Reading a nanobody interface on a Cyclobacteriaceae toxin

The surface this nanobody covers is mostly helical, with a short strand from near the target's N-terminus along one edge. It mixes leucines and aromatic rings with polar and charged side chains. The target is a toxin from Cyclobacteriaceae, possibly a single domain of it. Every structure and binding outcome here is a prediction, with no affinity measurement behind it.

Target sequence: MGDYKLSNAAKRDLSSIYEFGIETFGIHQARIYLNKLHKAFLILAENRELGHDVSEFAEGLRRYIFDSHAIFYLPIDSGVFIVRVLGQQMDYKKHIK

Starting nanobody: QVQLQESGGGLVQAGDSLRLSCTTSGSTSNINGMGWFRQAPGEEREFGASISLLGNTNYADSVKGRFTISRDNAKNTVYLQMNSLKAEDTAVYYCAAGSLFYPFSEEEYLYWGQGTQVTVSS

Residues are numbered sequentially along each chain, without an antibody numbering scheme. At the start, the binder's CDR1 meets the target's strand at Asp3 and Tyr4, CDR2 rests on the target's Leu14 and Tyr18, and CDR3 lies along the target helix from His28 to His38. Each candidate is made from and compared with the working design, the best so far. Replacements always refer to the binder.

The first candidate is N30G, in CDR1, where Asn30 hydrogen-bonds to the target's Asp3 and packs against Asp3 and Tyr4. It is predicted to bind worse, and no reliable pose emerges. Glycine has no side chain to offer Asp3 and may also loosen the loop.

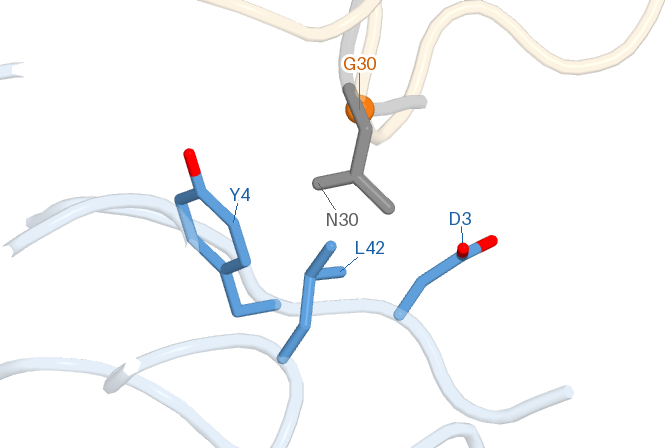
N30G near the target's Asp3 and Tyr4, with the old side chain gray, the new one orange and target residues blue. Throughout, dashed lines are the polar contacts of just the one model drawn; the description keeps to bonds found in a majority of the models.

Y102F removes a hydroxyl in CDR3. Tyr102 packs against the target's Tyr18, Arg31 and Leu34, and its backbone hydrogen-bonds to Asn35. Predicted binding is weaker. The complex cannot be modelled confidently, so the cost of this small change goes unexplained.

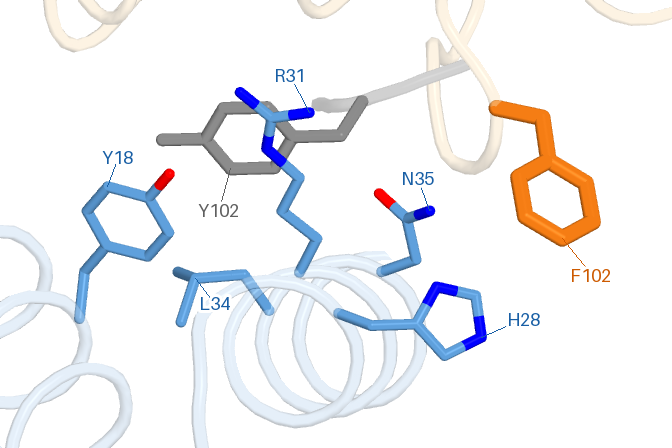
Y102F laid onto the earlier pose, among the target's Tyr18, Arg31, Leu34 and Asn35.

Y102S keeps a hydroxyl but removes the ring that lies against those same target residues. It comes out behind in the prediction, again with an uncertain pose. Serine is probably too small to cover the surface between the target's Tyr18 and Leu34.

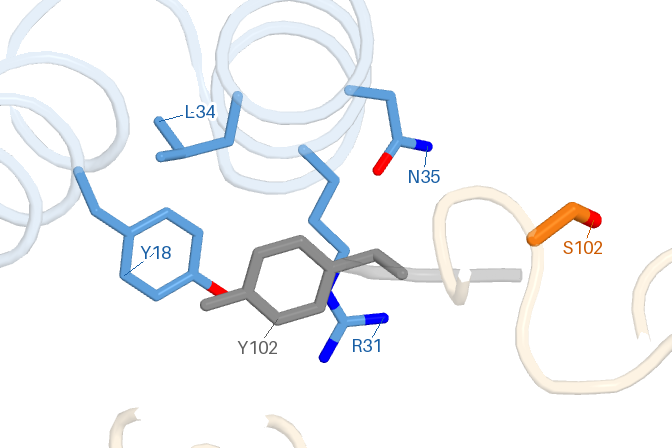
Y102S laid onto the earlier pose, beside the target's Tyr18, Arg31 and Leu34.

In CDR2, L54Y replaces a leucine that packs against the target's Leu14. This is predicted to diminish binding. There is no trustworthy pose to inspect, but a long, polar-tipped ring may fit poorly where leucine meets leucine.

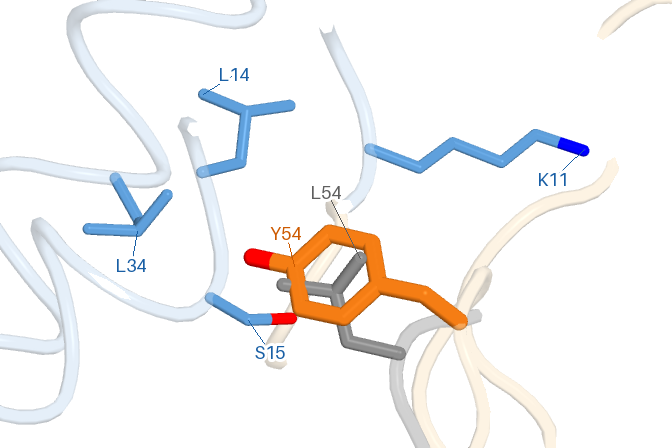
L54Y beside the target's Lys11, Leu14 and Ser15.

S99Y changes a CDR3 serine that holds the target's His38 through a backbone hydrogen bond. The candidate is predicted to bind more weakly and finds no dependable placement. Tyrosine's bulk may disturb how the loop sits against the helix.

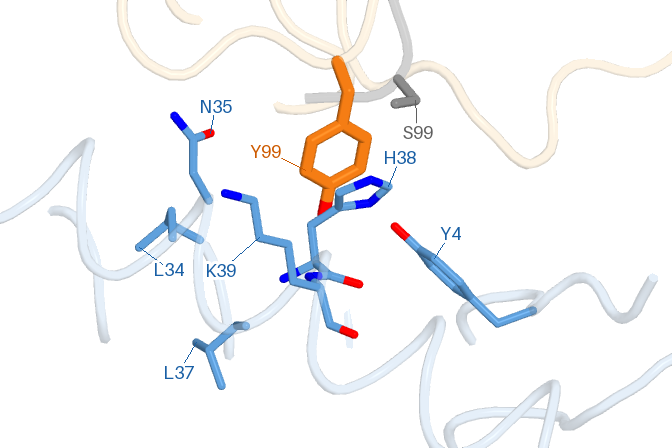
S99Y laid onto the earlier pose, near the target's Asn35, His38 and Lys39.

S99E puts glutamate in place of the same serine opposite the target's His38. It is predicted to boost binding and becomes the working design. The backbone hydrogen bond remains and no new contact appears. Negative charge might suit a helix carrying His38 and Lys39, but the contacts do not establish a cause.

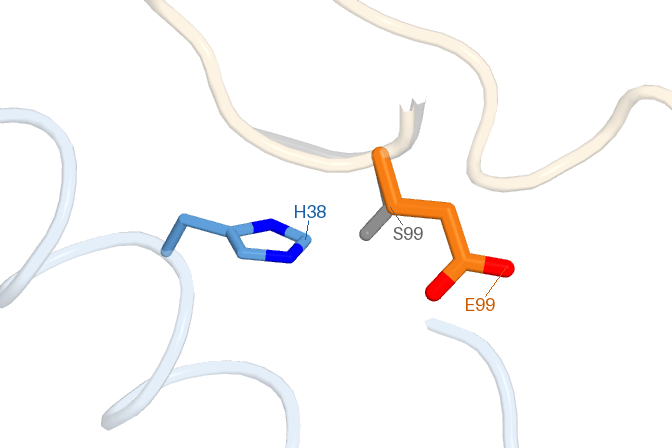
S99E beside the target's His38.

The next candidate combines N58D with Y102F. Asn58, in CDR2, only grazes the target's Arg31, while Tyr102 packs against Tyr18 and Arg31 and bonds through its backbone to Asn35. Predicted binding is much stronger, and both replacements are kept. Asp58 forms a salt bridge with Arg31, and Phe102 retains the tyrosine's contacts while also reaching Leu34. The charge pair is an attractive explanation, since Y102F alone fell behind earlier. However, that was before S99E, and N58D is not tested alone, so the gain belongs to the pair.

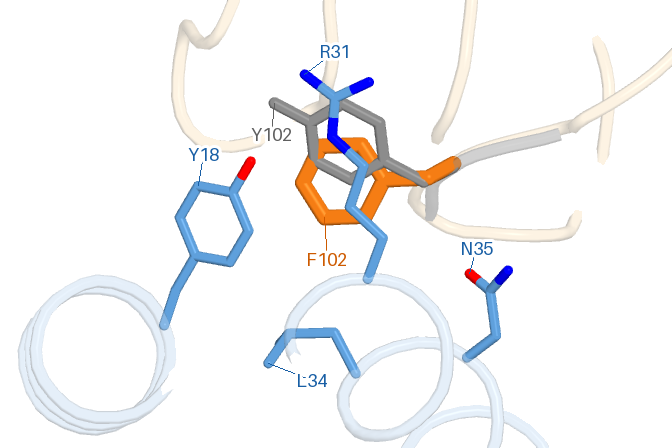
Y102F among the target's Tyr18, Arg31, Leu34 and Asn35.

L53M and L100I come together. Leu53, in CDR2, brushes the target's Leu6, and Leu100, in CDR3, packs against Asn35. The pair is predicted to bind worse. Met53 makes no consistent contact, and Ile100 touches both Asn35 and His38, but the binder's Phe101 loses the target's Leu14. Branching close to the backbone at position 100 may nudge its neighbour, though either replacement could be responsible.

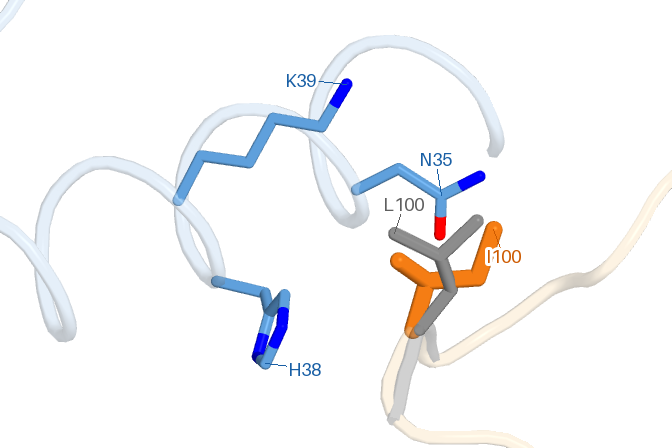
L100I beside the target's Asn35, His38 and Lys39.

N56V changes a CDR2 asparagine lying against the target's Tyr18. It comes out ahead in the prediction and is carried forward. Val56 packs against the same ring, so the likely benefit is chemical: a small hydrocarbon suits an aromatic surface and avoids the cost of stripping water from an amide.

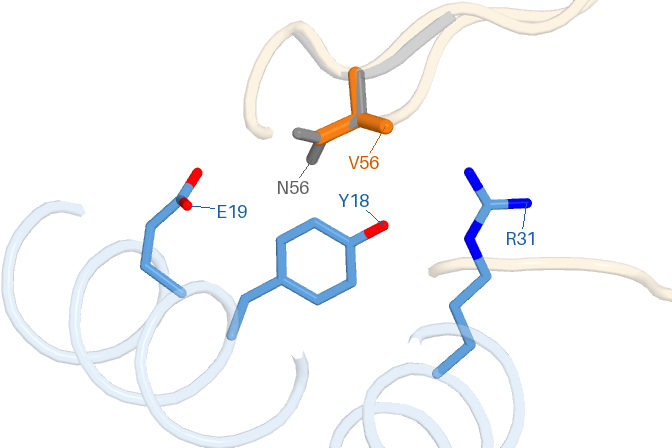
N56V near the target's Tyr18, Glu19 and Arg31.

Next come N30S and V56I. Asn30 now packs against the target's Asp3 and Tyr4 and hydrogen-bonds to the Tyr4 backbone, while Val56 rests on Tyr18. Together they are predicted to diminish binding. Ile56 still meets Tyr18, but Ser30 makes only glancing contact with Asp3. A looser hold on the strand may matter, although the larger isoleucine could also contribute.

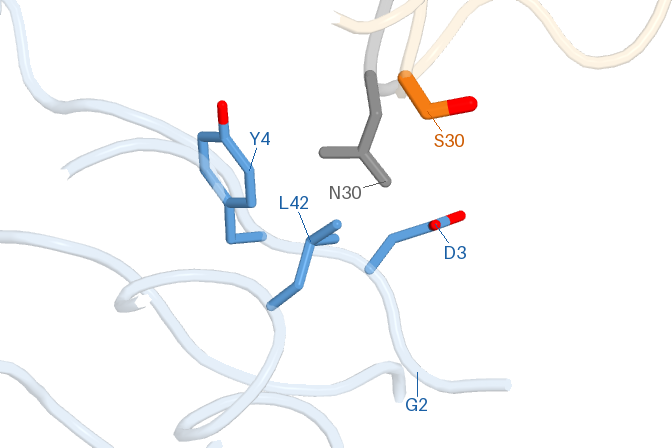
N30S near the target's Asp3 and Tyr4.

N32L, V56M and F102E alter all three loops. Asn32 hydrogen-bonds to the target's Tyr4, Val56 packs against Tyr18, and Phe102 covers Tyr18, Arg31 and Leu34 with its backbone bonded to Asn35. The candidate is predicted to bind far more weakly, with no credible pose. Leucine cannot make a side-chain hydrogen bond, and glutamate brings charge to a partly greasy patch, but the individual effects cannot be separated.

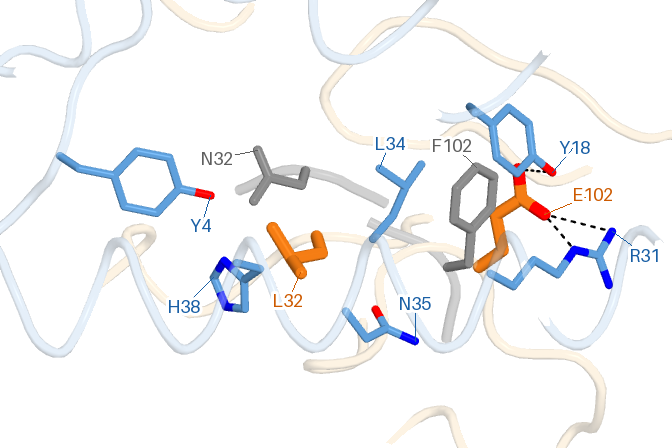
F102E and N32L with the target's Tyr4, Tyr18, Arg31 and Leu34.

N30S returns with S52N and L53V in CDR2. Asn30 holds the target's Asp3 and Tyr4, Ser52 has no regular partner, and Leu53 lightly touches Leu6 and Lys11. This combination is predicted to bind more tightly and becomes the working design. Ser30 now hydrogen-bonds to Asp3, although the binder's Ser29 loses its packing there. Asn52 stays clear of the target and Val53 remains marginal, so they may act through loop shape. No single replacement can be credited, and N30S evidently fares differently in different company.

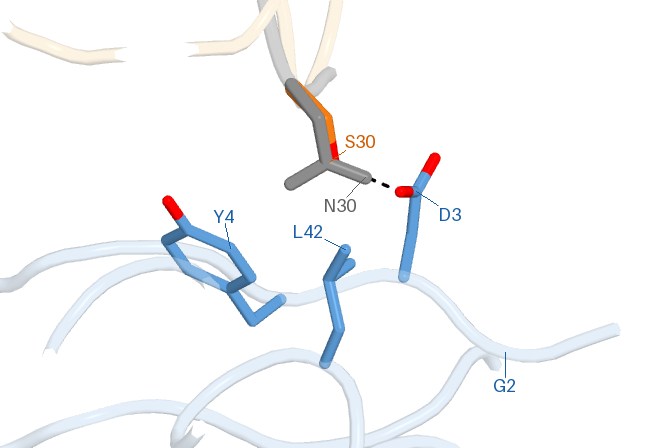
N30S beside the target's Gly2, Asp3 and Tyr4.

S30T adds a methyl group to the serine bonded to the target's Asp3. Predicted binding is about the same, so serine stays. Thr30 packs against Asp3 and Tyr4 without the hydrogen bond, perhaps an even trade.

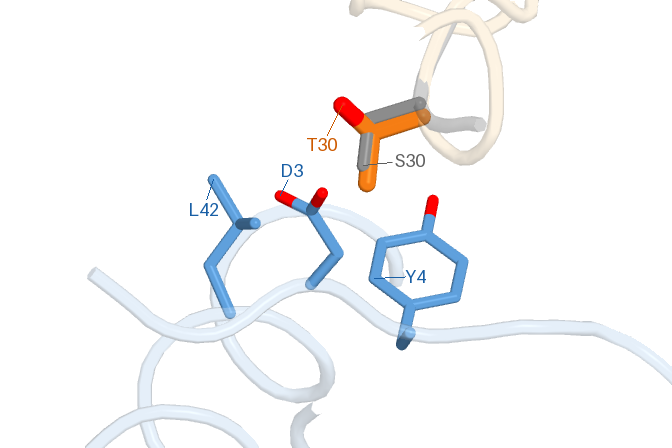
S30T near the target's Asp3, Tyr4 and Leu42.

E99H replaces the glutamate whose backbone bonds to the target's His38. The prediction is essentially unchanged, and glutamate remains. His99 makes the same backbone bond. That argues against a need for negative charge here, and suggests that tyrosine's difficulty was not simply having a ring.

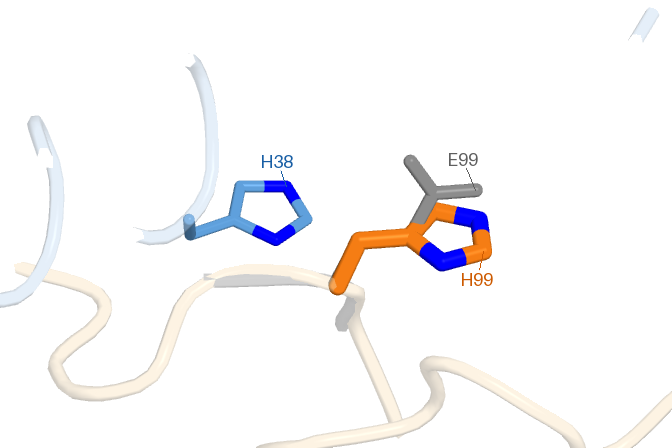
E99H beside the target's His38.

L54I is paired with L100G. Leu54 packs against the target's Lys11 and Leu14, and Leu100 against Asn35. The candidate comes out far behind in the prediction. Ile54 keeps both partners, while Gly100 gives up the Asn35 packing and makes a backbone hydrogen bond to His38. Lost packing and a floppier CDR3 are plausible causes, but an isoleucine effect cannot be excluded.

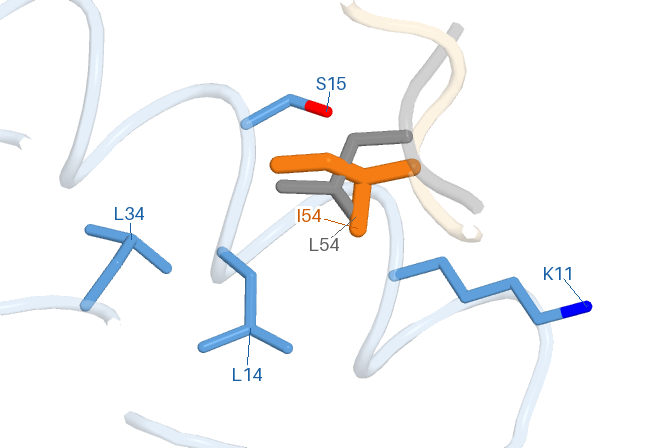
L54I among the target's Lys11, Leu14, Ser15 and Leu34.

F101V shrinks a CDR3 residue that packs against the target's Leu6, Leu14, Leu34, His38 and Phe41 and bonds through its backbone to Asn35. Predicted binding is much weaker. Val101 keeps only His38, and the binder shifts. Its Leu54 moves onto the target's Leu34, His38 and Phe41, while its Ser29, Ser30 and Asn32 lose their hydrogen bonds to the strand. The phenyl ring apparently fills a hydrophobic pocket and thereby positions the other loops.

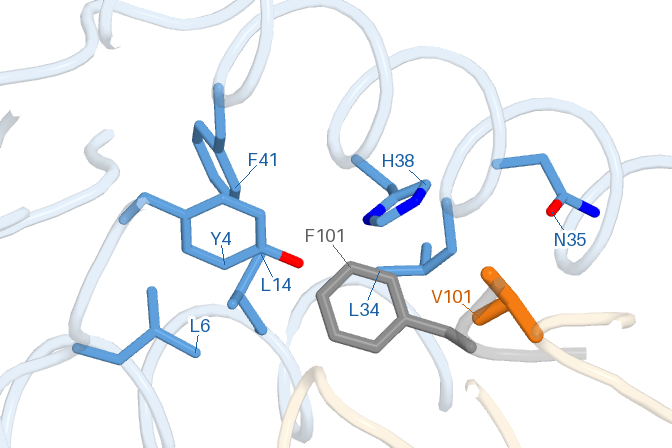
F101V amid the target's Leu6, Leu14, Leu34, His38 and Phe41.

F101G removes the side chain from that same pocket altogether. It is predicted to bind far worse, and the model yields no convincing pose. As with valine, leaving the pocket unfilled probably costs the binder its anchor.

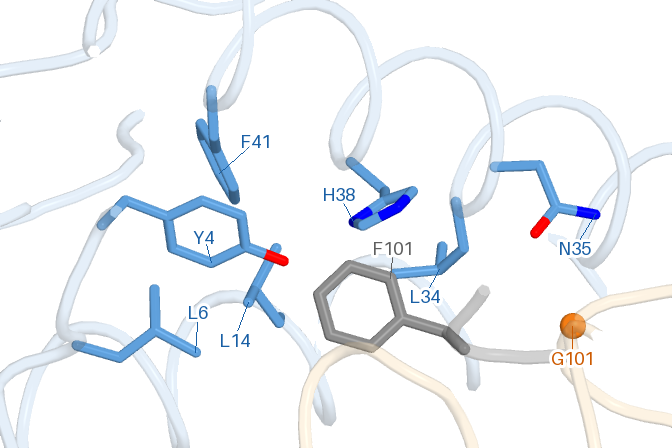
F101G amid the target's Leu6, Leu14, Leu34, His38 and Phe41.

The best design overall carries N30S, S52N, L53V, N56V, N58D, S99E and Y102F. It is predicted to bind far better than the starting nanobody, and its interface is modelled with confidence.

Final sequence: QVQLQESGGGLVQAGDSLRLSCTTSGSTSSINGMGWFRQAPGEEREFGASINVLGVTDYADSVKGRFTISRDNAKNTVYLQMNSLKAEDTAVYYCAAGELFFPFSEEEYLYWGQGTQVTVSS

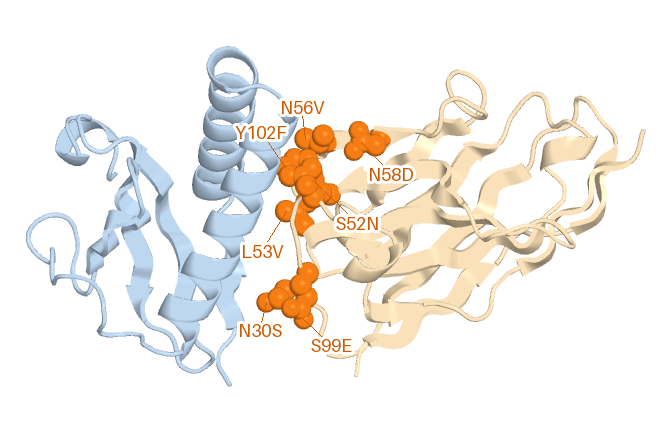
The final complex, with the target pale blue, the binder pale orange and side chains that differ from the start as orange spheres.

The predictions favor an aromatic core in CDR3. The binder's Phe101 fills the target pocket lined by Leu6, Leu14, Leu34, His38 and Phe41, a ring at 102 covers Tyr18, Arg31 and Leu34, and both backbones bond to Asn35. The binder's Phe104, never varied, packs against the target's His28, Arg31 and Ile32. Around this core, the favored design has leucines at 54 and 100, valine at 56 against the target's Tyr18, and aspartate at 58 facing Arg31. Small polar side chains at binder positions 29, 30 and 32 hold the target's Asp3 and Tyr4, and glutamate or histidine serves at 99. The predictions disfavor shrinking the rings at 101 or 102, tyrosine at 54 or 99, and glycine at 30. Glycine at 100 is also suspect, though it is tested only alongside another replacement.